# Side chain choices for a minibinder against YceD

The target is YceD, the bacterial large ribosomal RNA subunit accumulation protein. The site combines a partly hydrophobic helix and its adjoining loop with a strongly acidic stretch and neighboring helix and strand residues.

Target sequence: MSQPRLIDGLQFARGAETLKGSLDLSRLPRLAEMRCVIQCLSYELRGRTDVQGRCWLQVSGDGALTLECQRCLKPVTFPLAFRAELLLAESEREIEAADDEFDRVLASKAMHVDRLVEDEVILALPMVPRHEQCSDGQGGTKAGKPSPFAELAKLKRIQ

Starting binder, 74 residues: PSIRETFFEALEKVRRGYFRPGIALIEGLTKEPEKLGRQFSPRQREAAKKFLEEPDPDVRKRFKELLETVERNQ

This is the structural model for those sequences.
Amino acid sequence: MSQPRLIDGLQFARGAETLKGSLDLSRLPRLAEMRCVIQCLSYELRGRTDVQGRCWLQVSGDGALTLECQRCLKPVTFPLAFRAELLLAESEREIEAADDEFDRVLASKAMHVDRLVEDEVILALPMVPRHEQCSDGQGGTKAGKPSPFAELAKLKRIQ
Amino acid sequence: PSIRETFFEALEKVRRGYFRPGIALIEGLTKEPEKLGRQFSPRQREAAKKFLEEPDPDVRKRFKELLETVERNQ
């Protein structure tokens, strides 16, 4: 079992550090419980400070998720891209006293990188995933596509 | 637990089909409306809006009430 990736949030931000990596479902236990499959999730965590001395974490990533289409119940692949700016708070009191809309997280000396990234994926998940045109949605030629033969037609056009 | 942590747990419950526990967590957030309005970020609001498409009417109603509470207290 690999060790958790940890950062000291404030030190990471003040040092303008960068951490890049990739994750699979074995490192994303909350997503594993949600009946999705993750493909090629890459991420970047970047620390910075602003002109007022506030500490920030930028969390970005890209990849693909495969979910169950809610119309036809077959797999649908959803492209995944996210970018978030998180303001690091030094205490819960700072978070409770905030009167702006900045996305705040409590800083610690052992912030879990995988959890930070997983949070962003959870926020990005669609609620009702579905194909734009399900392959078994029948209608006119343009409106419907037979499931297996619609895939072949797409391949012929790519050639 | 923080607003952020409670919200993420509610999302996990609803997405796994545990609607009543998820709804109860969302209801709990709305019982502290001033704290919610100060701390519920634009990213969390966007994620919550997706649940307005949930087929279950109780889930839709509770997430709508959450979003209205956030808006009234900002």

Every structure and binding effect here is computed, and none is measured in a lab. Each round makes one substitution in the incumbent, meaning the best design so far.

## Round 1: R to E at position 38

Binder R38, in helix 3, hydrogen bonds to the backbone of target E96. If the binder takes on glutamate, engagement will likely be severely impaired. No reliable pose emerges, plausibly because the target's acidic stretch repels the new charge. R38 stays.

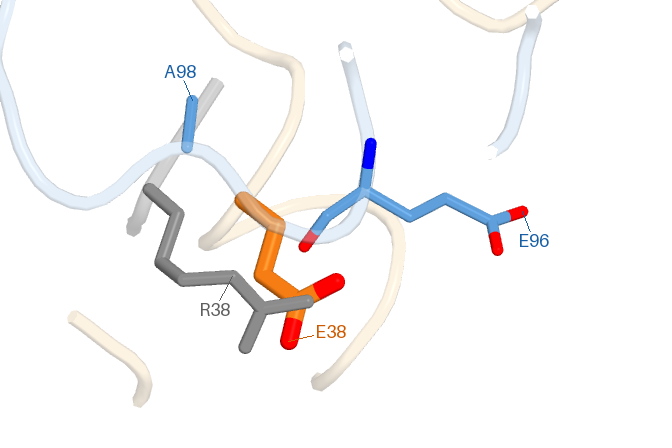
R to E at position 38, with the old side chain gray, the new one orange, and target E96 and A98 blue. Throughout, dashed lines are the polar contacts of just the one model drawn; some don't hold up in repeat predictions, and the text doesn't count them.

## Round 2: A to G at position 47

Binder A47, in helix 4, rests against target L123. Glycine leaves the binder about as sticky in the prediction. It only grazes L123, and binder K50 loses its bond to the target L125 backbone, apparently at little cost. The incumbent keeps alanine.

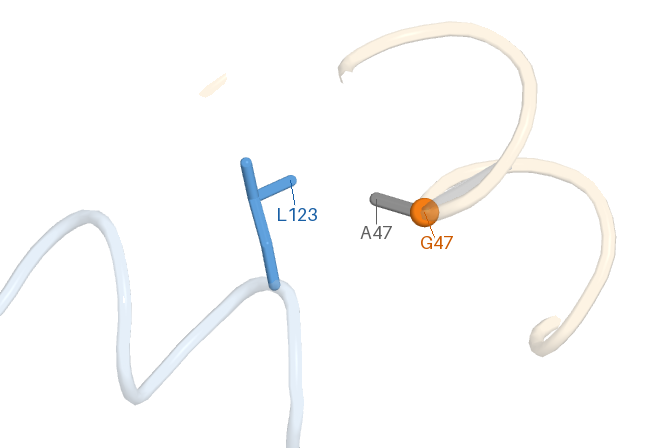
A to G at position 47 beside target L123, with the old binder overlaid on the new pose.

## Round 3: E to R at position 12

In helix 1, binder E12 contacts target M34 and forms a salt bridge with target R30. The modeled complex suggests that arginine greatly loosens binding. It pairs with target E33 but still lies against R30, so repulsion may outweigh the new bridge. E12 remains.

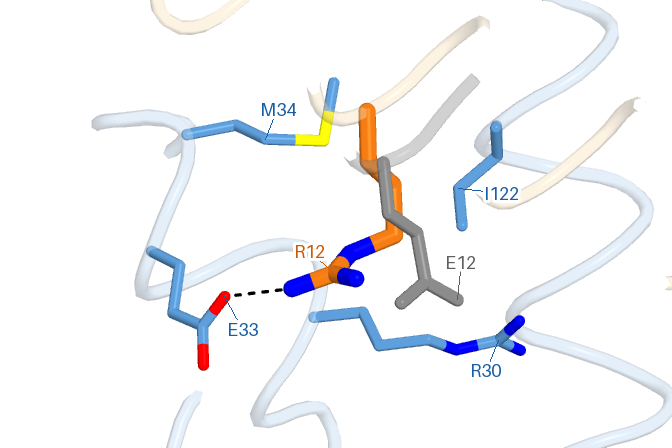
E to R at position 12, near target R30, E33 and M34.

## Round 4: K to Y at position 50

Binder K50, in helix 4, hydrogen bonds to the backbone of target L123, A124 and L125. Tyrosine is predicted to be unfavorable for binding. It merely brushes those residues, probably because it cannot reach several carbonyls as lysine's ammonium group can. Lysine is retained.

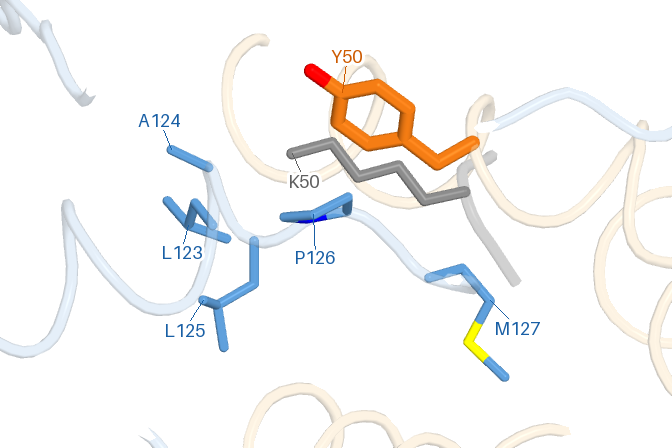
K to Y at position 50, alongside target residues L123 through M127.

## Round 5: R to M at position 15

Binder R15, in helix 1, lies against target M34 and L125 and bonds to the backbone of L125 and P126. With methionine in place, the binder roughly matches the incumbent's predicted binding. The packing survives without the hydrogen bonds, suggesting that nonpolar contact matters more here. Binder E54 also loses touch with target M127. R15 stays.

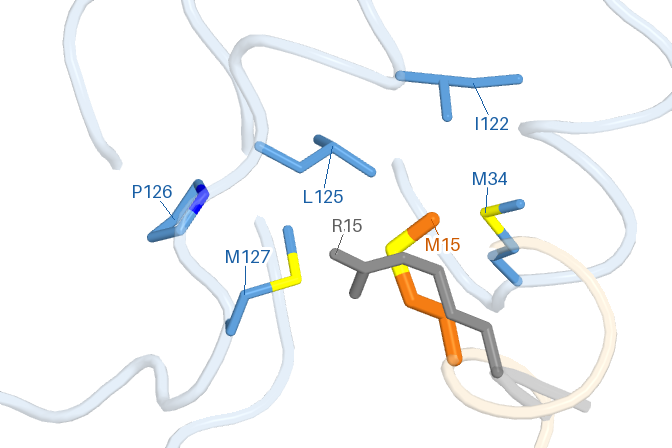
R to M at position 15, near target M34, L125 and P126.

## Round 6: K to H at position 50

Binder K50 again starts with its bonds to the target backbone at L123 through L125. Should the binder carry histidine, its affinity is expected to fall. Histidine settles against target P126 and the pose shifts. Binder R15 gains a backbone bond, while binder Q39, R45 and E54 lose contacts. Like tyrosine, this ring seems unable to reproduce lysine's bonding, and it is dropped.

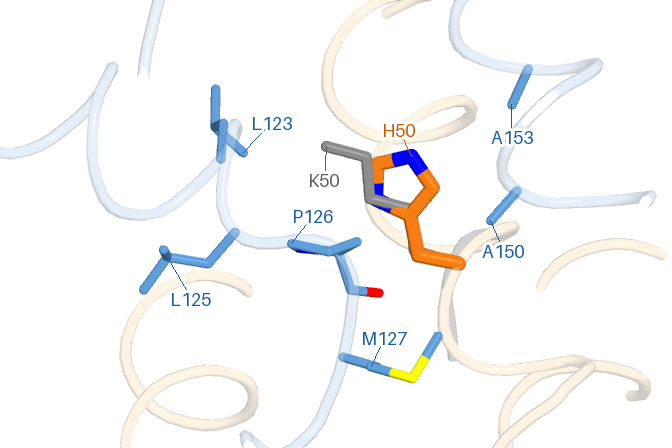
K to H at position 50 near target L123, L125 and P126, with the old binder overlaid on the new pose.

## Round 7: R to K at position 43

Binder R43, in helix 4, touches target A84 and forms a salt bridge with target E120. If the binder takes on lysine, engagement will likely be impaired. Lysine keeps A84 and bonds to the target R83 backbone, but the bridge disappears, as does binder Q39's bond to target I95. Arginine's reach probably matters beyond its charge, and R43 remains.

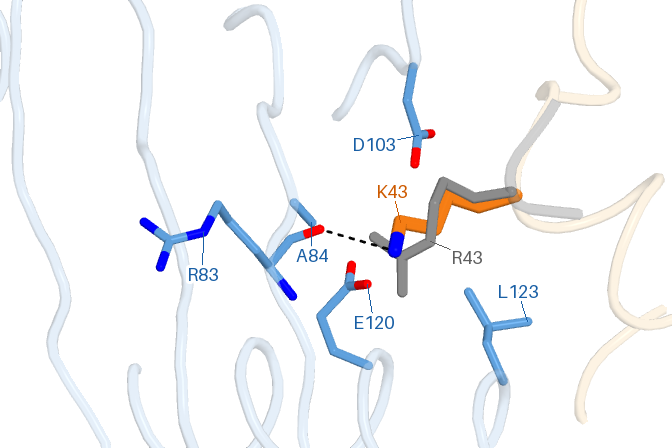
R to K at position 43, near target R83, A84 and E120.

## Round 8: F to S at position 51

Binder F51, in helix 4, leans on target M127. Serine renders the binder less sticky in the model. It scarcely reaches M127, and contacts rearrange along binder helices 1 and 3. Lost hydrophobic packing is the likely cost. The incumbent keeps phenylalanine.

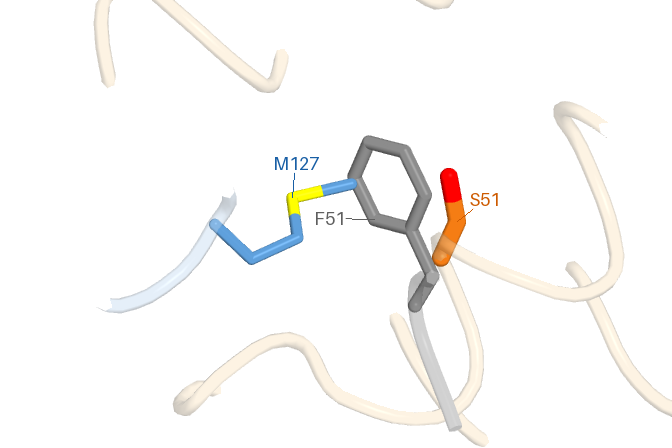
F to S at position 51, beside target M127.

## Round 9: R to A at position 62

Binder R62, in helix 5, makes no consistent target contact. The modeled complex suggests that alanine tightens binding. Alanine has no consistent contact either, though binder R38 trades its bond to target E96 for packing against target D99. The contacts do not explain the gain. A62 is carried forward.

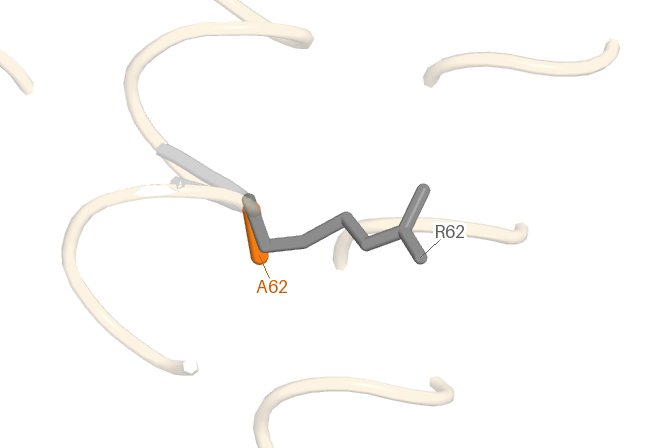
R to A at position 62, with the old binder overlaid on the new pose and no target residue close enough to draw.

## Round 10: F to K at position 8

Binder F8, in helix 1, nestles against target D119, I122 and L123. Lysine is predicted to be strongly unfavorable. It forms a salt bridge with D119 but loses I122 and brings positive charge near target R30. A charged group probably suits this largely hydrophobic spot poorly, and it is not kept.

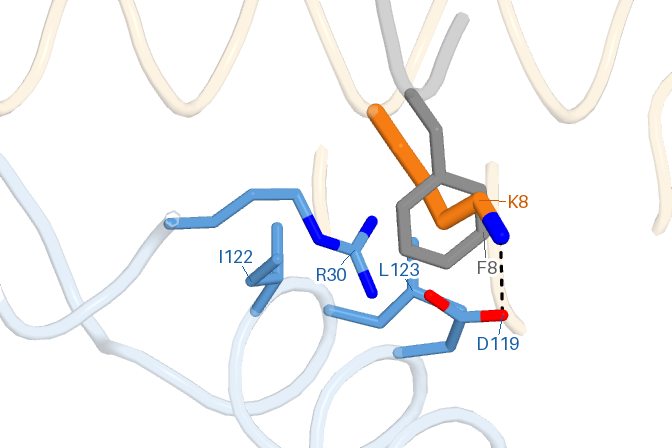
F to K at position 8, among target R30, D119, I122 and L123.

## Round 11: E to H at position 54

Binder E54, in a loop, touches target M127. With histidine in place, the binder is predicted to outperform the incumbent. Histidine touches the same methionine, so the contacts offer no clear reason. H54 joins A62 in the new incumbent.

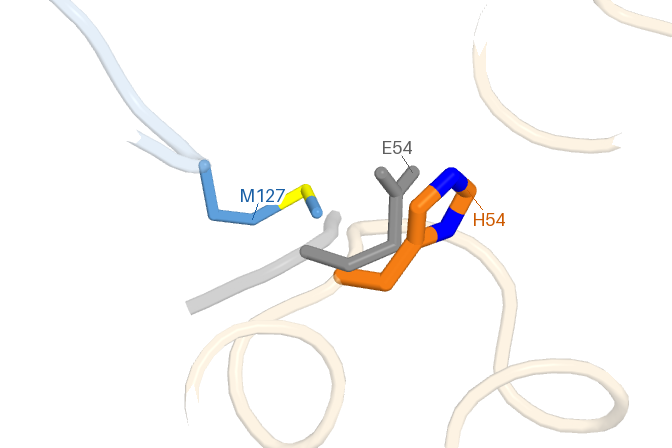
E to H at position 54, beside target M127.

## Round 12: A to R at position 47

Binder A47 sets its methyl group against target L123. Should the binder carry arginine, its computed affinity falls sharply. No dependable pose is found. Since glycine is tolerated, the likely problem is too little room for a long, charged side chain. Alanine stays.

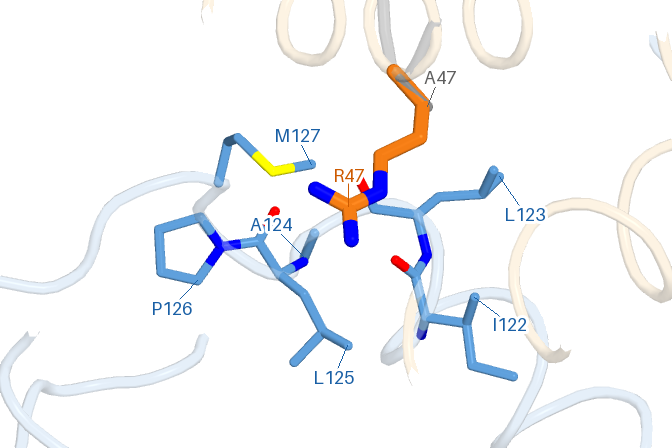
A to R at position 47 near target I122 through M127, with the variant overlaid on the earlier pose.

## Round 13: R to K at position 38

Binder R38 bonds to the target E96 backbone in the starting design, though that contact varies between models. If the binder takes on lysine, engagement will likely be preserved. Lysine only skims target D100. Taken with round 1, this suggests that compatible charge matters more than a particular bond. R38 is retained.

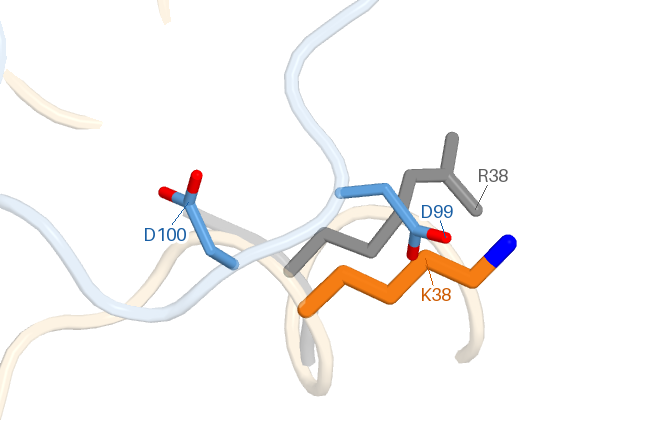
R to K at position 38 near target D99 and D100, with the old binder overlaid on the new pose.

## Round 14: F to I at position 8

Binder F8 presses its ring against target D119, I122 and L123. Isoleucine renders the binder stickier in the prediction. It keeps those partners, while binder F7 and L11 gain contact with target L123. Binder R4 switches its salt bridge from target D119 to E120, binder E12 loses its bridge to target R30, and binder S41 packs less against target D103. The smaller side chain may let helix 1 sit more snugly. I8 is carried forward.

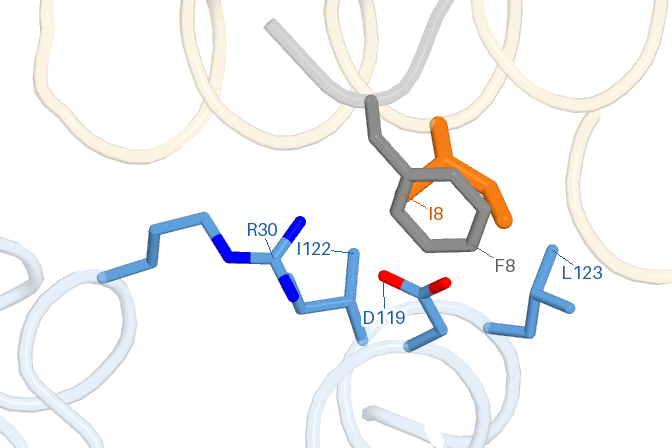
F to I at position 8, among target R30, D119, I122 and L123.

## Round 15: H to D at position 54

Binder H54 rests on target M127. The modeled complex suggests that aspartate leaves binding essentially unchanged. It makes only glancing contact with target M127 and V128, so neither ring packing nor removal of negative charge readily explains round 11. H54 stays.

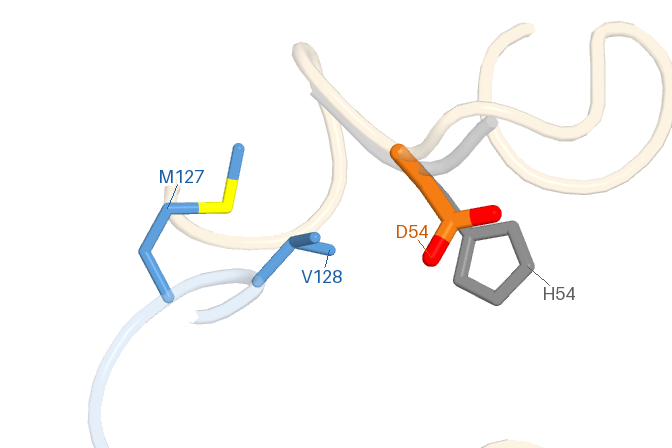
H to D at position 54, near target M127 and V128.

## Round 16: I to L at position 8

Binder I8 contacts target D119, I122 and L123. Leucine is predicted to be neutral for binding. It holds the same partners, although binder L11 slips off L123. Either branched hydrophobic side chain appears to fit, and the incumbent keeps isoleucine.

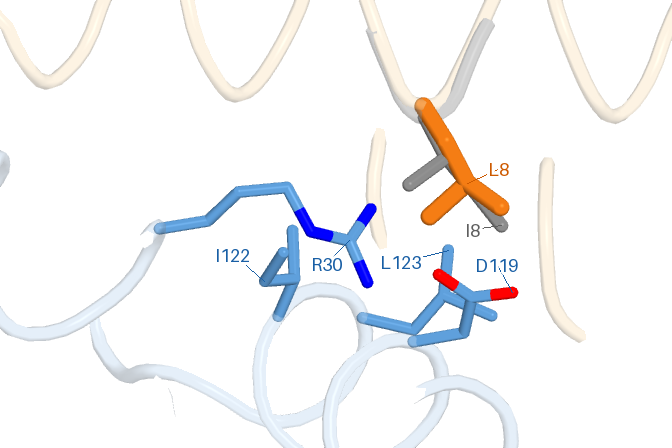
I to L at position 8, among target R30, D119, I122 and L123.

## Round 17: Q to Y at position 39

Binder Q39, in helix 3, now bonds to the backbone of target I95, E96 and A98. With tyrosine in place, the binder is expected to underperform the incumbent. Tyrosine retains the I95 and E96 bonds but loses A98, and binder Q44 loses its bond to target D103. Glutamine's flexible amide probably follows this backbone better. Q39 remains.

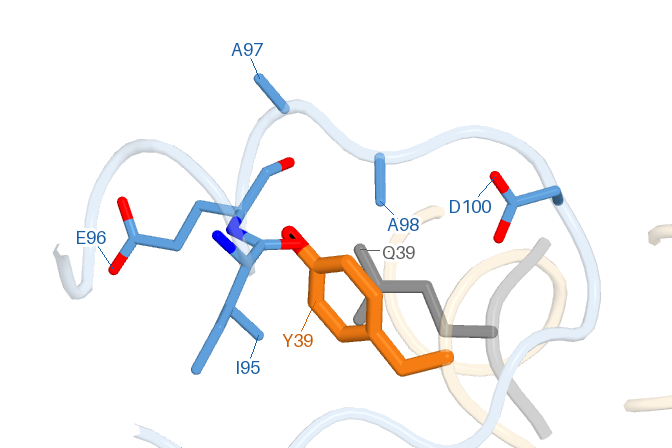
Q to Y at position 39, near target I95, E96 and A98.

## Round 18: E to S at position 12

Binder E12 lies against target R30 and M34, now without a salt bridge. Should the binder carry serine, its predicted affinity holds steady. Serine hardly meets target R30, M34 or I122. Alongside round 3, this suggests that avoiding a large cation matters more than keeping the acid. The incumbent is unchanged.

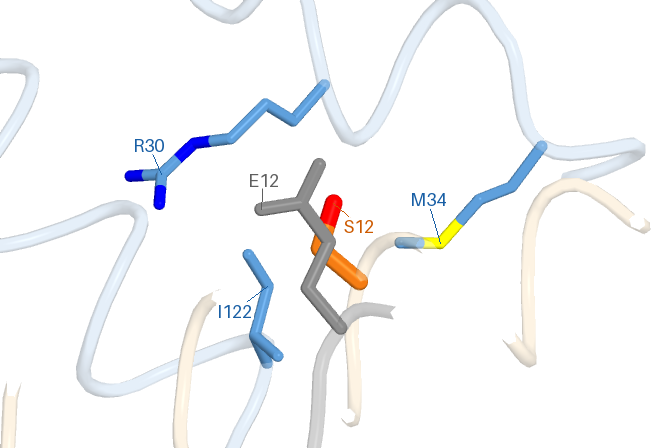
E to S at position 12, near target R30, M34 and I122.

## The final design and what the target wants

The best design combines R to A at position 62, E to H at position 54 and F to I at position 8. Its predicted binding is far better than the starting binder's, and its interface is modeled with confidence.

Final sequence: PSIRETFIEALEKVRRGYFRPGIALIEGLTKEPEKLGRQFSPRQREAAKKFLEHPDPDVRKAFKELLETVERNQ

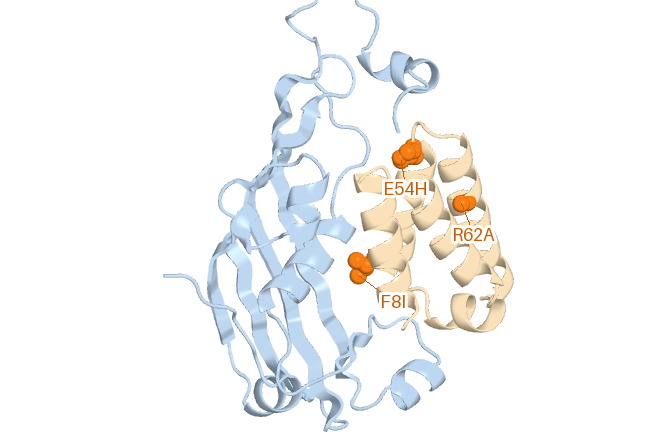
The final complex, with the target pale blue, the binder pale orange, and the substituted side chains I8, H54 and A62 as orange spheres.

The predictions favor hydrophobic coverage of target I122 and L123, with isoleucine or leucine at binder position 8, supported by binder F7 and L11. They also favor a small residue at position 47 and phenylalanine over serine at position 51, against target M127.

Among the binder's polar residues, the predictions prefer K50 and Q39 for bonding to the target backbone, R43 for reaching target E120, and arginine or lysine at position 38 beside the acidic stretch. Position 15 tolerates methionine. Alanine at 62 and histidine or aspartate at 54 fare well for reasons the contacts leave open.

The binder residues to avoid most, by these predictions, are glutamate at 38, lysine at 8 and arginine at 12 or 47. The aromatic replacements tried at 39 and 50 carry smaller but clear predicted costs.